Client: The site I have in mind has a phenylalanine set among acidic side chains, on a LysM domain-containing protein from Bacillaceae.

The target is: MLGLVLFAGAAAAEKHYEVQSGDNVYRISQNYQVDVNAIIAANPSLSDPTYIKPGQTIKIPDESGTSFTVTAYTAGPESTGKEPGDPAYGITASGKVVEEGRTVACPQSLPFGTKIHIPKLDETYVCEDRGSAITNGHLDIYMEDLDDALEFGVQELQAKVWTY

The starting 90-residue minibinder is: MEMTFEELVERLVEAAKKYGRDISRKELKRFLSKEVKDPEARAIFYFHLRRIERALERGKDEEIFGFLSPESKEELLEAVRRLIRYLRRN

Predicted structure:
Amino acid sequence: MLGLVLFAGAAAAEKHYEVQSGDNVYRISQNYQVDVNAIIAANPSLSDPTYIKPGQTIKIPDESGTSFTVTAYTAGPESTGKEPGDPAYGITASGKVVEEGRTVACPQSLPFGTKIHIPKLDETYVCEDRGSAITNGHLDIYMEDLDDALEFGVQELQAKVWTY
Amino acid sequence: MEMTFEELVERLVEAAKKYGRDISRKELKRFLSKEVKDPEARAIFYFHLRRIERALERGKDEEIFGFLSPESKEELLEAVRRLIRYLRRN
Repeated sequence: MLGLVLFAGAAAAEKHYEVQSGDNVYRISQNYQVDVNAIIAANPSLSDPTYIKPGQTIKIPDESGTSFTVTAYTAGPESTGKEPGDPAYGITASGKVVEEGRTVACPQSLPFGTKIHIPKLDETYVCEDRGSAITNGHLDIYMEDLDDALEFGVQELQAKVWTY
Repeated sequence: MEMTFEELVERLVEAAKKYGRDISRKELKRFLSKEVKDPEARAIFYFHLRRIERALERGKDEEIFGFLSPESKEELLEAVRRLIRYLRRN
């Protein structure tokens, strides 16, 4: 029975590309037929994805996606400092109303509207929010219930990233 | 009167069969008897239990489970709530 568990053995080879003179992330994404934001997400050390140098190594994600540190937050004062009734309570940085199962806070490198699917959660989120602690490699998913956010804690999860 | 742990597992497996994307009975029993100590597995399981509970409370259970009679819905909700309480205490 244990021999049928193949979770760790199913590996598509991770690809790396050495940047050449005249490259940019968008051309690399076209050459590999991978969403540009998926490449950005896979390369958290890129401070400015529009400015890459020859000699840099760019990771190209495969069908399994990219690993993120994933946390959870609520609209309440414990996460935001806001109370029900305060102006902008429950309003994301993109101006949307928070919604569990959709809203995620993403690093600045991932544009608002970027889709994030986390297979283990079977949920597709949309980058709609920001946070000063939400840097490259990190996602913060919105939850309505504080106890749920605390039970979720901090997880390392694979996520698939795309724009449209 | 109270459902046993084994009965809760059986109820979840039966309810989830209609949706087609669930843990098998064997995997669920193994998780509940062994894997609940693994923080990631526990967090993911708790996440899904809460998702199911909210769907049942909000009348969105048909999208997850297909048709459930009122009696089956009530029994599933109670089973889910008992598992959530179990995880919160352990």

How do they meet?

Consultant: Structures and binding outcomes here are computed, with the verdicts resting on how each predicted interface is rated rather than on measurement. That phenylalanine is the target's Phe152, which forms a hydrophobic patch with Leu121 and Met143. The binder's third helix lays Phe47 on it, while a row of arginines meets the surrounding aspartates and glutamates.

Client: What does E40L+R54A do?

Consultant: It makes a much poorer predicted binder. The binder's Glu40 pairs with the target's Lys120, and its Arg54 with Glu100 and Asp148. Neither replacement can form a salt bridge, and the variant has no reliable placement. Either loss could be responsible.

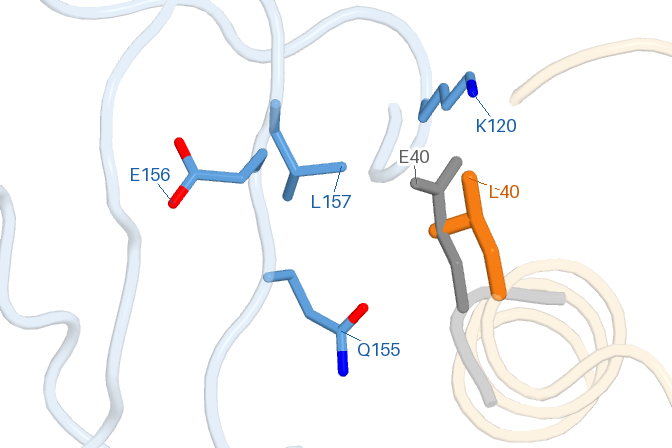
E40L is overlaid on the earlier pose near Lys120, Gln155, Glu156 and Leu157, with the old side chain gray, the new one orange and target residues blue. Each close-up shows one of several predicted models, with close polar atoms joined by dashes; the text goes by what most predictions agree on, which may be fewer bonds.

Client: And R42N+R51E?

Consultant: Predicted binding is far poorer, and the pose becomes uncertain. Binder Arg42 loses the charge that pairs with target Glu151. Glu51 would face the acidic Asp122 and Glu123, formerly Arg51's partners, so repulsion plausibly contributes.

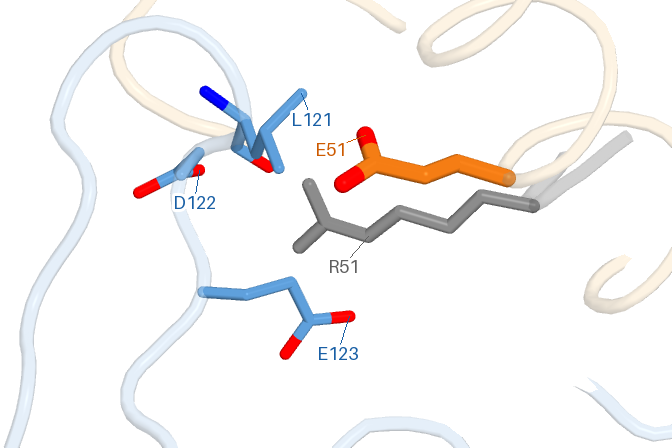
R51E is overlaid on the earlier pose beside target Leu121, Asp122 and Glu123.

Client: What about R50L?

Consultant: This too is a much poorer predicted binder, with no dependable pose. Binder Arg50 lies against target Asp148 and forms salt bridges with it and Asp145. Leucine offers bulk without charge, which suggests these aspartates need a positive partner.

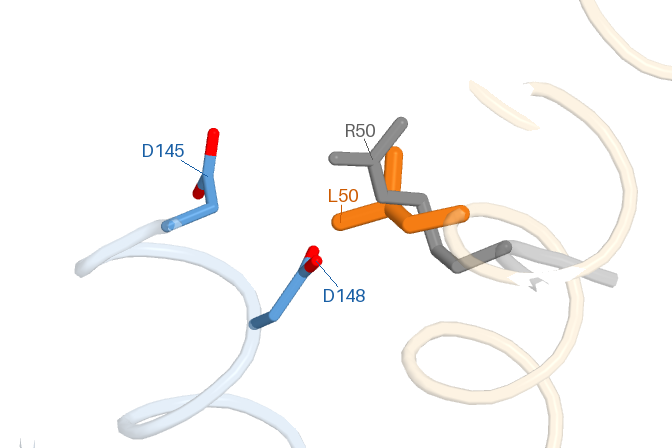
R50L is overlaid on the earlier pose beside target Asp145 and Asp148.

Client: How does A43Y+Y46R fare?

Consultant: Far worse as a predicted binder. Binder Ala43 sits against target Phe152, where tyrosine may not fit. Binder Tyr46 hydrogen-bonds to Asp148 and rests on it and Glu151. Arginine might seem suited to those acids, but the pair yields no trustworthy pose.

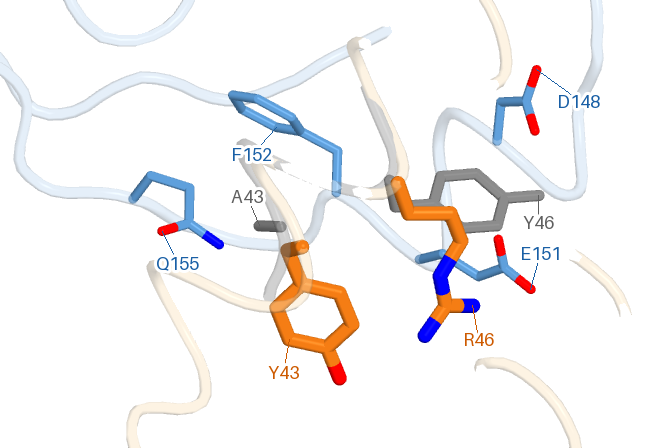
A43Y+Y46R is shown with target Asp148, Glu151, Phe152 and Gln155.

Client: And A43Y+R88P?

Consultant: Again a much poorer predicted binder that cannot be placed reliably. Binder Arg88 only grazes target Asp148 and Glu151, but proline could disrupt the fifth helix. Crowding by Tyr43 remains a suspect, though unproven.

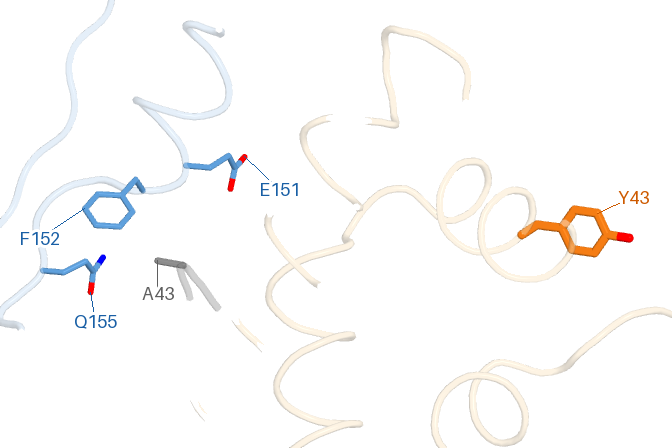
A43Y is overlaid on the earlier pose near target Glu151, Phe152 and Gln155.

Client: What comes of R21K+R51H?

Consultant: A far poorer predicted binder, its pose unresolved. Binder Arg21 is in a loop with no lasting target contact, so I suspect position 51. Histidine is shorter and mostly neutral, a weak substitute in salt bridges to target Asp122 and Glu123.

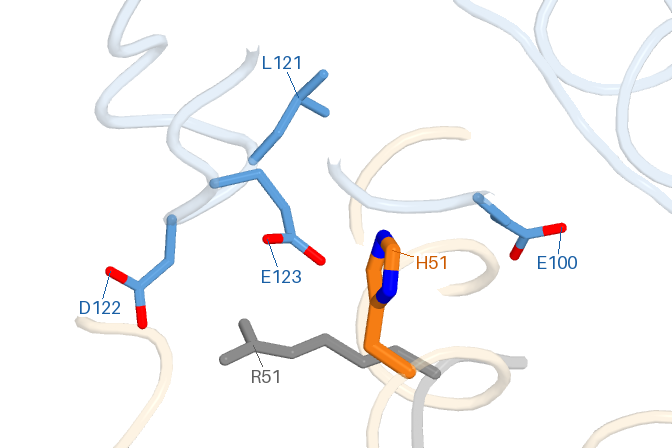
R51H is shown with target Glu100, Leu121, Asp122 and Glu123.

Client: What about E6R+R11F?

Consultant: That is a better predicted binder, and it becomes the working design. Both positions are in the binder's first helix, and neither holds a contact with the target before or after. Binder Glu2 newly rests against target Lys120, so the effect may be indirect.

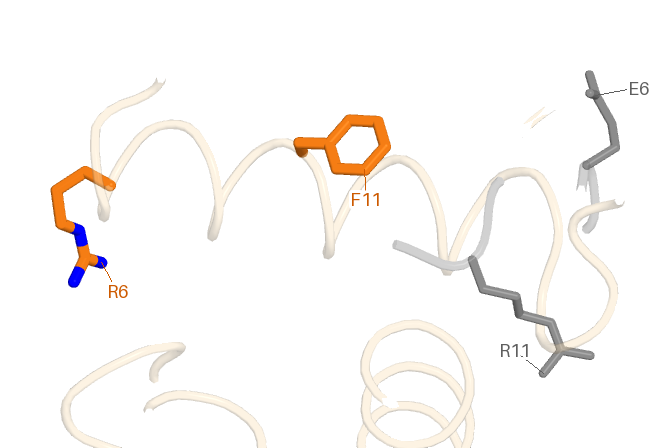
E6R+R11F is shown with the old binder overlaid on the new pose and no target residue close enough to draw.

Client: And Y86F on top of that?

Consultant: Predicted binding is much poorer, and no clear pose survives. Binder Tyr86, in the fifth helix, has no persistent target contact, so the interface doesn't explain this. The missing hydroxyl might matter within the binder's own fold.

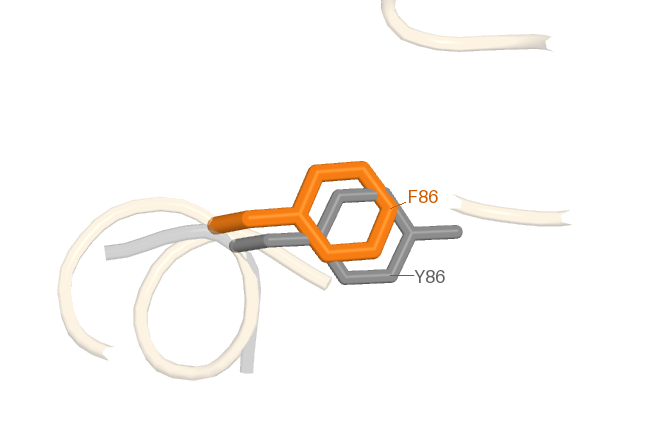
Y86F is overlaid on the earlier pose, with no target residue close enough to draw.

Client: How about Y46V+F47V?

Consultant: The variant is a far poorer predicted binder. Binder Val46 still touches target Asp148 and Glu151 but lacks tyrosine's hydrogen bond. Val47 keeps Leu121 and Phe152 but loses Glu123 and Met143. The binder shifts, bringing Ala43 against Phe152, Ile44 against Leu121 and Arg50 against Glu100. Arg50 gives up its Asp145 salt bridge and its packing against Asp148, and Glu2 leaves Lys120. The valines seem too small to replace both rings.

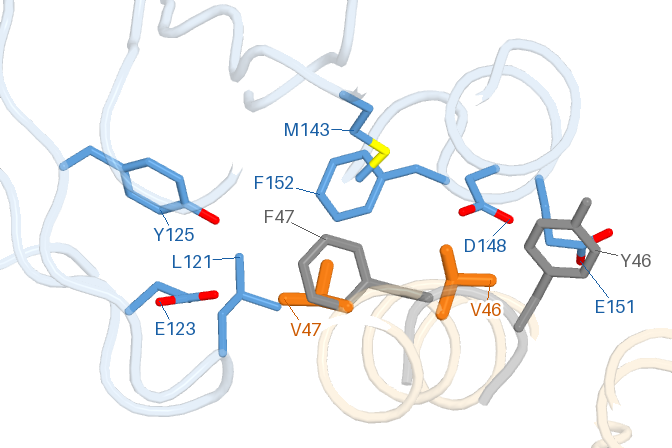
Y46V+F47V is shown with target residues including Leu121, Glu123, Met143, Asp148, Glu151 and Phe152.

Client: What does L8T+A15L do?

Consultant: It gives a better predicted binder and is carried into the working design. Neither first-helix position engages the target, before or after, though binder Arg88 gains a salt bridge to target Asp148. Altered packing within the binder could be the cause.

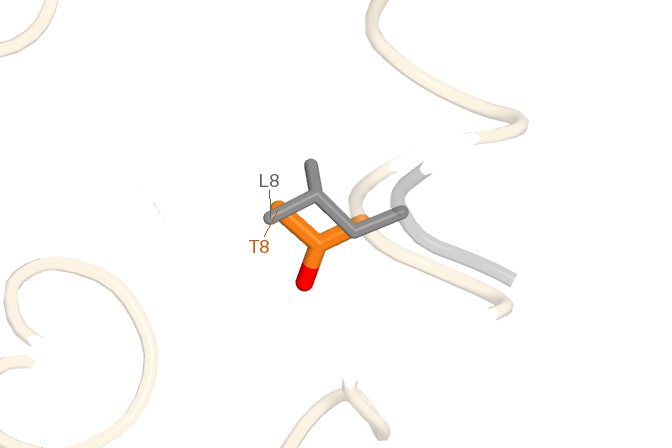
L8T is shown with no target residue close enough to draw.

Client: And R54A+R58N?

Consultant: A much poorer predicted binder results, without a credible pose. Binder Arg54 pairs with target Glu100 and Asp148, and Arg58 with Glu144. Neutralizing both probably leaves this end of the helix without a hold on the acids.

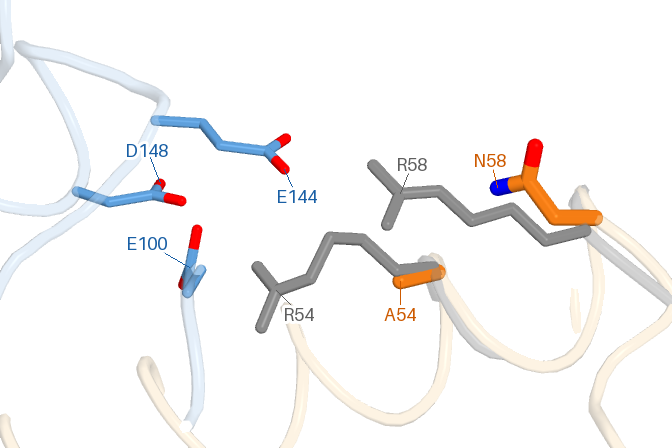
R54A+R58N is overlaid on the earlier pose near target Glu100, Glu144 and Asp148.

Client: What about A43H?

Consultant: It is a far poorer predicted binder. Binder Ala43 now only brushes target Glu151, Phe152 and Gln155, whereas histidine hydrogen-bonds to Glu151's side chain and backbone and presses against it and Gln155. Those added contacts don't explain the drop. Together with the tyrosine variants, it suggests that a ring is unwelcome here.

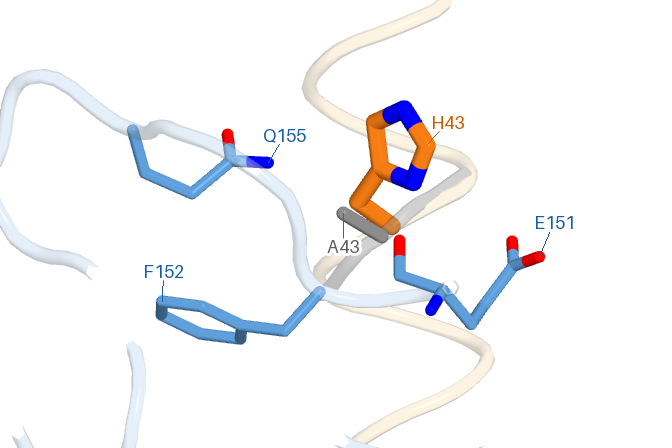
A43H is shown with target Glu151, Phe152 and Gln155.

Client: And R54K?

Consultant: Lysine makes a better predicted binder, so it joins the working design. Binder Lys54 keeps arginine's salt bridges to target Glu100 and Asp148 and adds Glu144 and Asp145. Its compact charged tip may sit more centrally among these acids, consistent with the losses in both variants carrying alanine here.

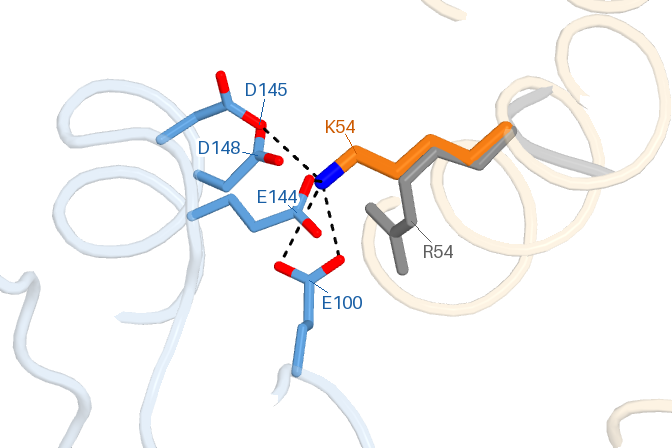
R54K is shown with target Glu100, Glu144, Asp145 and Asp148.

Client: What does R58N do alone?

Consultant: Predicted binding is poorer. Binder Arg58 forms a salt bridge with target Glu144, while the shorter, neutral asparagine keeps no regular contact. The loss is milder than with R54A+R58N, hinting that position 54 matters too, although the working design has changed in between.

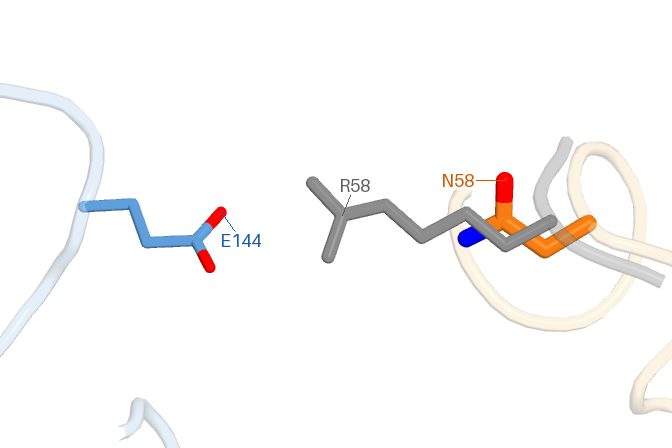
R58N is shown with target Glu144.

Client: And E2Q+R88A?

Consultant: That is a poorer predicted binder. Binder Gln2 still lies against target Lys120, but a hydrogen bond replaces Glu2's salt bridge. Binder Arg88 by now only skims Asp148 and Glu151, and alanine retains just a faint touch on Glu151. Either lost charge could account for it.

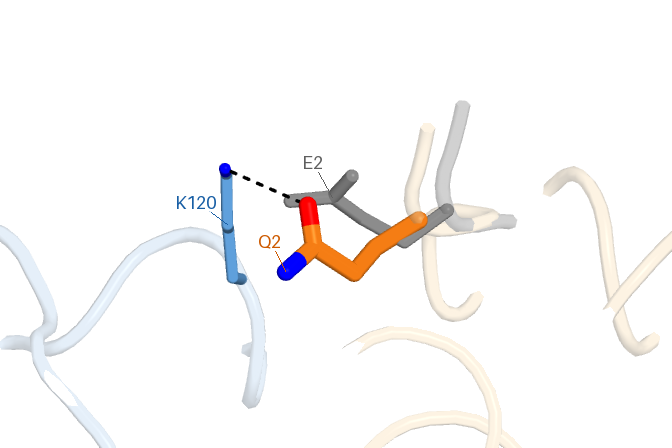
E2Q is shown with target Lys120.

Client: Which design comes out best?

Consultant: The one carrying E6R+L8T+R11F+A15L+R54K. It is a much better predicted binder than the start, with a confidently modelled interface.

Its sequence is: MEMTFRETVEFLVELAKKYGRDISRKELKRFLSKEVKDPEARAIFYFHLRRIEKALERGKDEEIFGFLSPESKEELLEAVRRLIRYLRRN

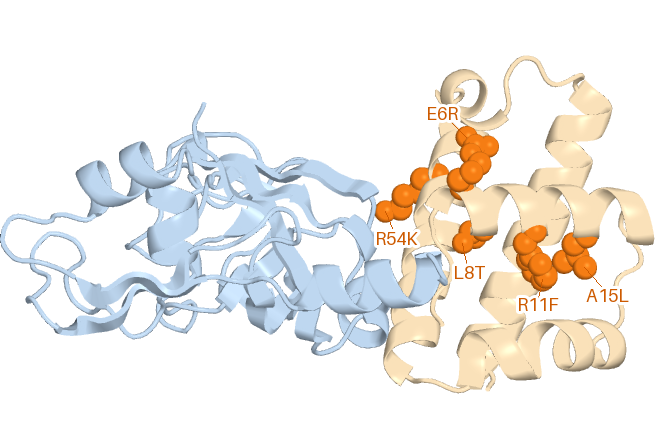
The final complex shows the target in pale blue, the binder in pale orange and the side chains that differ from the start as orange spheres.

Client: So what does this target want?

Consultant: The predictions favor a helix with an aromatic center and positive charges along it. Binder Phe47 covers target Leu121, Met143 and Phe152, while Tyr46 hydrogen-bonds to Asp148. Arg50 serves Asp145 and Asp148, Arg51 meets Glu123 and the neighboring backbone, Lys54 sits amid the acidic cluster, and Arg58 reaches Glu144. The target's Lys120 takes acidic partners, Glu2 and Glu40, while binder His48 hydrogen-bonds to its backbone.

The support is most direct for arginine at 50 and 58, lysine at 54 and alanine at 43, since those positions are varied singly. The predictions argue against removing the positive charges, putting a ring at 43 or shrinking both aromatics. They also favor keeping Tyr86 and the first-helix replacements, although none of those residues holds the target directly.